Student: A cysteine sits on a strand in this site on the bacterial AmmeMemoRadiSam system protein A. How does the 64-residue minibinder meet the surface around it?

Target: MPDFHLFLNDDEKKYLKELVTKSIADQFDGRDELPEAPKSEVLKRTLGAFVTLKIDGHLRGCIGNVQGTGQLFTTIWEMARAAAFHDPRFPALTREELDKVEVEISILGPIQECHSPHQIQVGVHGLIVSRGNKSGLLLPQVATENGWNSETFLAQTCAKAGLAADAWNKVGSTLFWFEAVVF

Starting binder: EKFNILNVVLIIFPSDDGGDTYYLEKKKDGLLKFYKSNGSSGEFYDEDKTFKTIDEFFKWKKEQ

Co-folded model of the target and the binder:
């Protein structure tokens, strides 16, 4: 797998986290205007991203895309609102809840077919397993948050897809991997 | 065409106690096709629904 060297400085990370909060706050006030494009070139690249909202350490919303369809900052702006108001697991976020929200952003690097499953690194790689019409995806932090080794991470990605735990190793299956910047 | 996760533009993960993962896959005609999967049962559903935009999907989903 070629090295993924997406670098965001502290100002760019802060900008994106503040953009999440602003996007959500603006929707309460009926403001749907996309902000002006930032000067940063990396924030204008086309990359997949997930916005995760937590309250008191518990999941409150998480929505994203696998491959970007627009500039990164616009994707983050859209996914913030999706996670806050359109995640079917939760009622729409309230204005009072917004003050308690902890934001996590995951920016996905290139997705490539994995031919070397022994090189999967917990905390570095996300995984996708696909077989027939079934697919499953897990982000890198899922494995570290659950204390899994790479073999368990593979099995859990298969289970996410509704596949047998060893399906990643069977004829007809395709294993993909990617790196992510999580902050 | 068959579901291709590499063309997915939206994923919504299920809650901790189970449920479906929702996918919107961008098809070659530019429409977004809705699929669900259930990791516990192993079932995968083509919902035979398409949308022009993610916002159109959200509006439809709220009405369900």

Tutor: Its first strand pairs with target G64, just beyond that cysteine, C62, while binder L10, I11, I12 and F13 cover mostly nonpolar surface. All structures and outcomes here are predictions, untested by experiment. Each mutant is compared with the parent, the best design so far.

Student: What do I5R and Y22E do to the binder?

Tutor: The mutant ranks far worse. In the parent, I5 lies against target I128 and S135, and Y22 against target P88. Charges may suit these spots poorly, but the mutant cannot be placed reliably, and neither swap can be singled out.

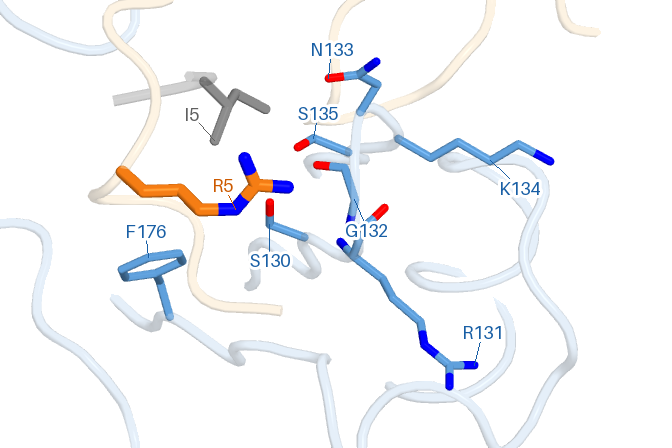
I5R overlaid on the parent's pose near target S130, S135 and F176, with the old side chain gray, the new orange and target residues blue. Each close-up shows one of several predicted models, with close polar atoms joined by dashes; the description keeps to bonds found in a majority of the models.

Student: And F58E?

Tutor: It is computed to be strongly unfavorable. The binder's helix rests F58 on target A82 and H86. With glutamate there, no dependable arrangement emerges, suggesting that this patch needs nonpolar cover.

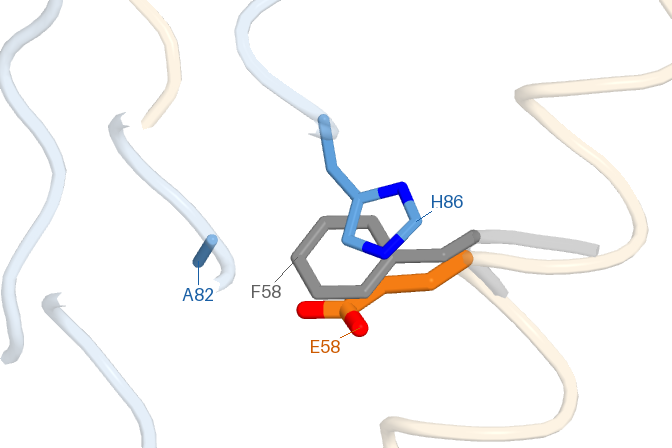
F58E overlaid on the parent's pose beside target A82 and H86.

Student: What about S15Y, in the loop after the first strand?

Tutor: It ranks better and becomes the parent. Serine only grazes target R89, whereas tyrosine reaches target T52, K54, L59 and E145, hydrogen bonding to K54, E104 and E145. A ring with a polar tip seems suited to this mixed surface. Binder F13 also gains a backbone bond with target C62.

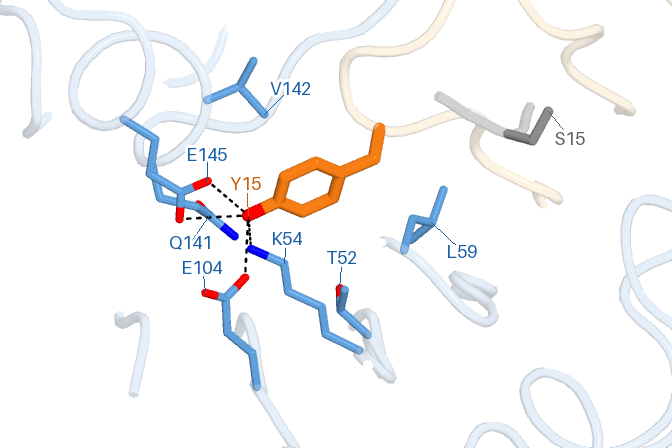
S15Y among target T52, K54, L59, E104 and E145, with the old binder overlaid on the new pose.

Student: How do F13Y and S41T fare?

Tutor: They are expected to help, and both carry forward. Y13 keeps most of the ring's contacts and adds hydrogen bonds to the backbone of target L137 and L139, although binder Y15 loses its bond to target K54. T41 merely brushes target G162, so the new tyrosine hydroxyl is a plausible but unisolated cause.

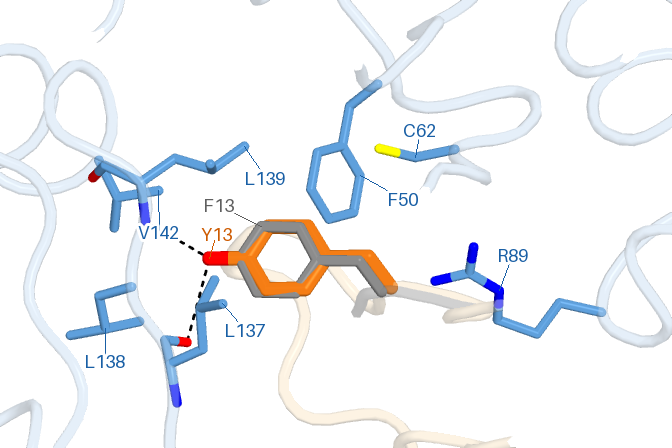
F13Y beside target F50, C62, L137 and L139.

Student: What happens with K2E, Y13F, Y15A and T53S?

Tutor: This mutant is predicted to bind far worse. Both tyrosines' side-chain hydrogen bonds vanish, and A15 hardly reaches the target. Position 2 loosens from target G132, while position 53 has no lasting contact either way. The lost tyrosines probably matter, though the swaps come together.

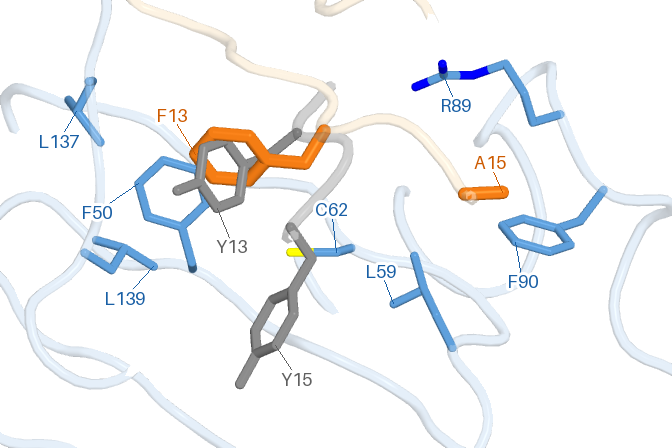
Y13F and Y15A near target F50, L59, R89 and L137.

Student: And L6K alone?

Tutor: It underperforms in silico. Lysine touches target I111 and F176 just as leucine does, so the contacts offer no clear reason. A charge beside these nonpolar residues may carry a cost.

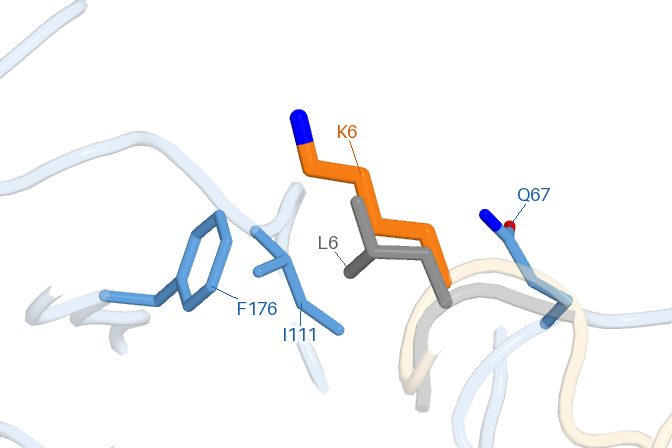
L6K beside target Q67, I111 and F176.

Student: What about L6H at the same loop position?

Tutor: That ranks far worse. Histidine keeps target I111 and gains a backbone bond to target Q67, but loses F176. Its polar ring may fit this patch less well than leucine.

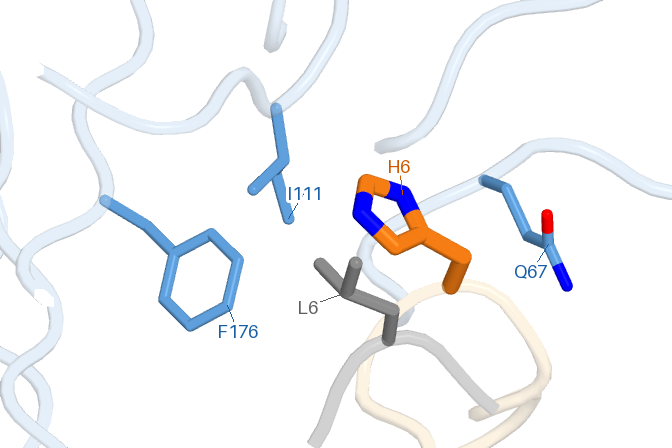
L6H beside target Q67, I111 and F176.

Student: How do the strand swaps Y22V and G42L turn out?

Tutor: They are expected to hurt greatly, and the binder's placement becomes uncertain. Valine may fall short of target P88, where Y22 rests. Leucine may crowd target A159 through G162, which glycine just skims. Either could be responsible.

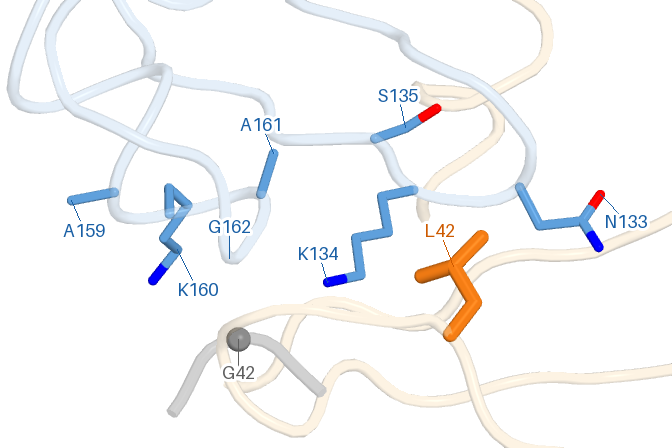
G42L overlaid on the parent's pose near target S135 and A159 through G162.

Student: What is the effect of P14A and S37T?

Tutor: The pair ranks worse. Binder A14 and T21 gain hydrogen bonds to target K160, which position 37 only skims either way, but binder Y13 loses its bond to target L137. The loop proline may help hold the neighboring tyrosine in place, though its effect is not isolated.

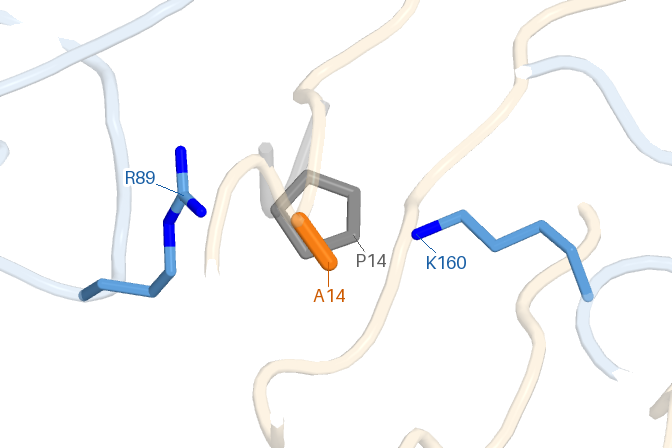
P14A near target R89 and K160.

Student: What comes of I5P, L6K, F44I and K61I?

Tutor: The mutant outperforms the parent in silico and replaces it. P5 touches target F176 as well as I128, K6 keeps only F176, and I61 rests on target P88 as lysine does. I44 adds backbone bonds with target N133 and contact with S135, while binder V8 and V9 gain backbone bonds to target Q67 and V66. Longer backbone pairing may explain the gain, but no single swap earns the credit, and L6K alone is computed to be unfavorable in the earlier parent.

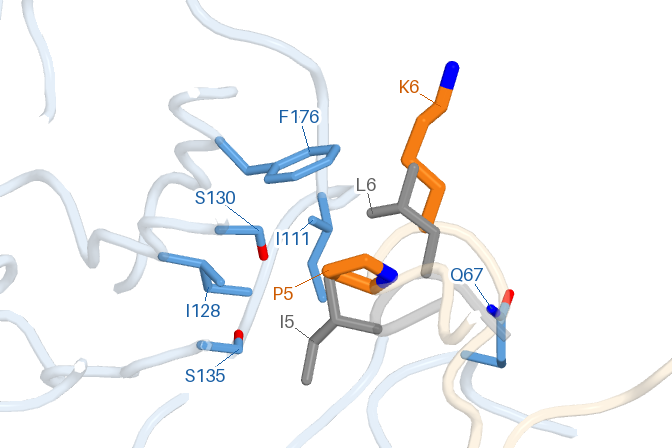
I5P and L6K near target I111, I128 and F176.

Student: And E43A?

Tutor: The ranking is about the same, so the parent stays. Either side chain only grazes target N133 and K134, apparently leaving little to gain or lose.

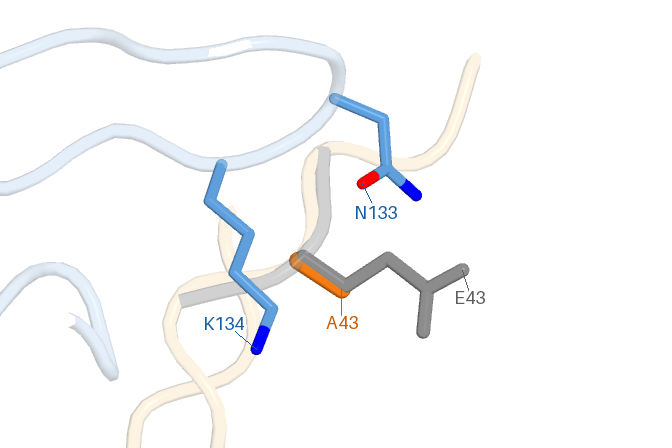
E43A beside target N133 and K134.

Student: What does Y15E do?

Tutor: It is predicted to bind worse. Glutamate keeps only target L59, giving up the ring's broad packing and its bonds to target E104 and E145. Those acidic residues probably make poor neighbors for another acid.

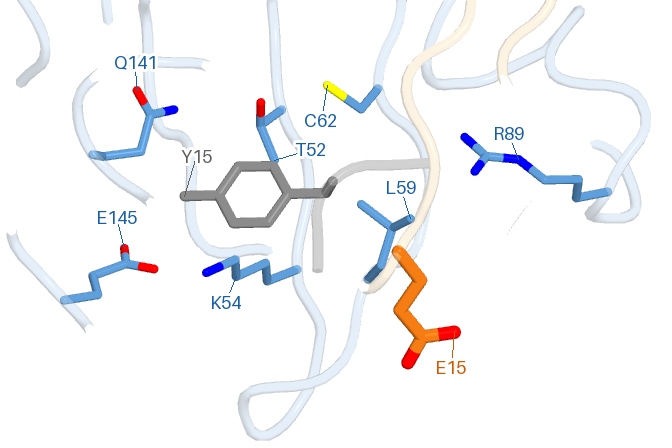
Y15E near target T52, K54, L59 and E145.

Student: What if P5I, V8A, Y15E and Y22L come together?

Tutor: The set is computed to be strongly unfavorable. E15 again keeps only target L59, A8 and L22 draw back from target V66 and P88, and binder V9 loses its backbone pairing. I5 still meets target I128. The drop exceeds that for Y15E alone, suggesting that the other swaps add a cost.

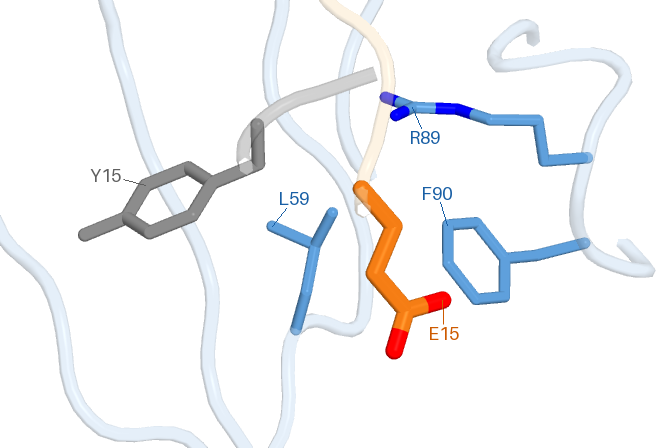
Y15E near target L59, R89 and F90, with the old binder overlaid on the new pose.

Student: How about V8A with I44F?

Tutor: The mutant ranks roughly level and is not kept. A8 loses packing against target V66 but retains its backbone bond to Q67, and F44 still pairs with target N133. Backbone contacts may matter more here than the exact side chains.

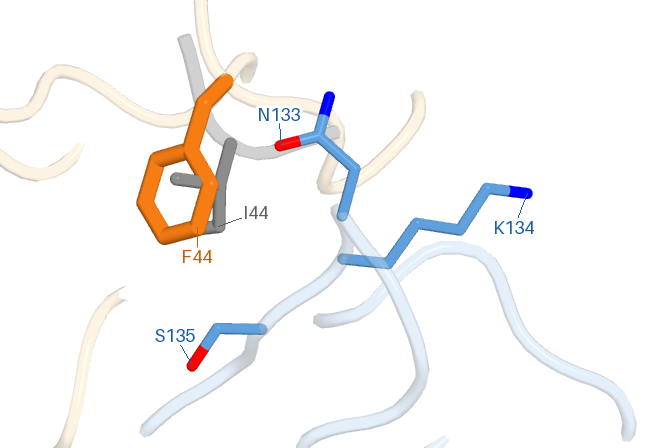
I44F beside target N133, K134 and S135.

Student: And V9E?

Tutor: It is computed to be about neutral, leaving the parent unchanged. Glutamate gives up packing against target Q67 but preserves the backbone bond with V66, which may be this position's main contribution.

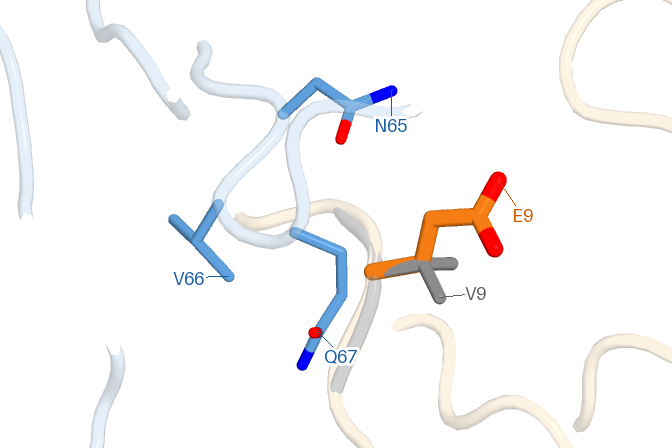
V9E beside target N65, V66 and Q67.

Student: What follows from K6E, Y13K, Y23R and E43D?

Tutor: This mutant underperforms badly in silico. K13 loses the tyrosine's bonds to target L137 and L139 and puts a positive charge near target R89, probably causing repulsion. E6 leaves target F176, and D43 makes no lasting contact. R23 gains bonds to target N133 and S135, evidently too little to compensate.

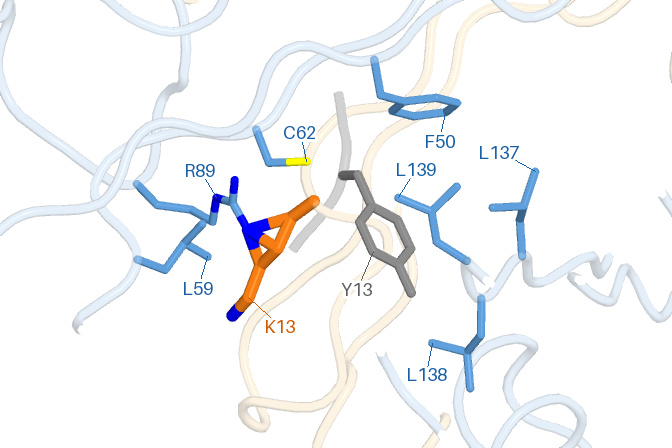
Y13K among target C62, R89, L137 and L139.

Student: And P5I, L10F, G19D and G42Y?

Tutor: Together they rank far worse, despite a salt bridge from D19 to target R89. I5 keeps proline's contacts, but F10 loses target I63, and Y42 trades glycine's backbone bond with target S135 for contact with A161 and G162. Added bulk may disturb the fit, though no swap is isolated.

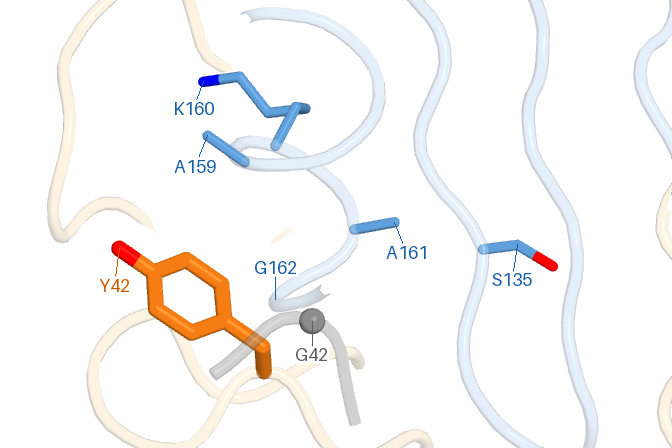
G42Y near target S135, A161 and G162.

Student: Which design comes out best overall?

Tutor: The one carrying I5P, L6K, F13Y, S15Y, S41T, F44I and K61I. It ranks far better than the start, with a confidently predicted interface.

Final binder: EKFNPKNVVLIIYPYDDGGDTYYLEKKKDGLLKFYKSNGSTGEIYDEDKTFKTIDEFFKWIKEQ

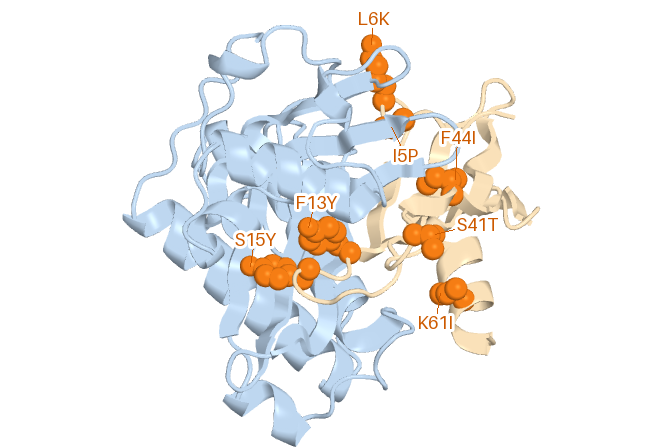
The final complex, with the target pale blue, the binder pale orange and side chains that differ from the start as orange spheres.

Student: So what does this target want from a binder?

Tutor: The predictions favor a strand paired with target C62, G64 and V66, with nonpolar binder L10, I11 and I12 covering target F50, I63, M79 and P88. They favor tyrosine at binder 13, bonding to the backbone of target L137 and L139, and at binder 15, packing over target T52, K54 and L59 while bonding to E104 and E145.

Around that core, binder F58 covers target A82 and H86, binder Y22 meets target P88, and binder G42 and I44 pair with target S135 and N133. Binder positions 8, 9, 43 and 44 tolerate some change. The predictions argue against glutamate at binder 15 or 58, and against histidine or lysine as a lone swap at 6. Less certainly, since those swaps come in groups, they discourage lysine at 13, bulk at 42, and replacing P14 or Y22.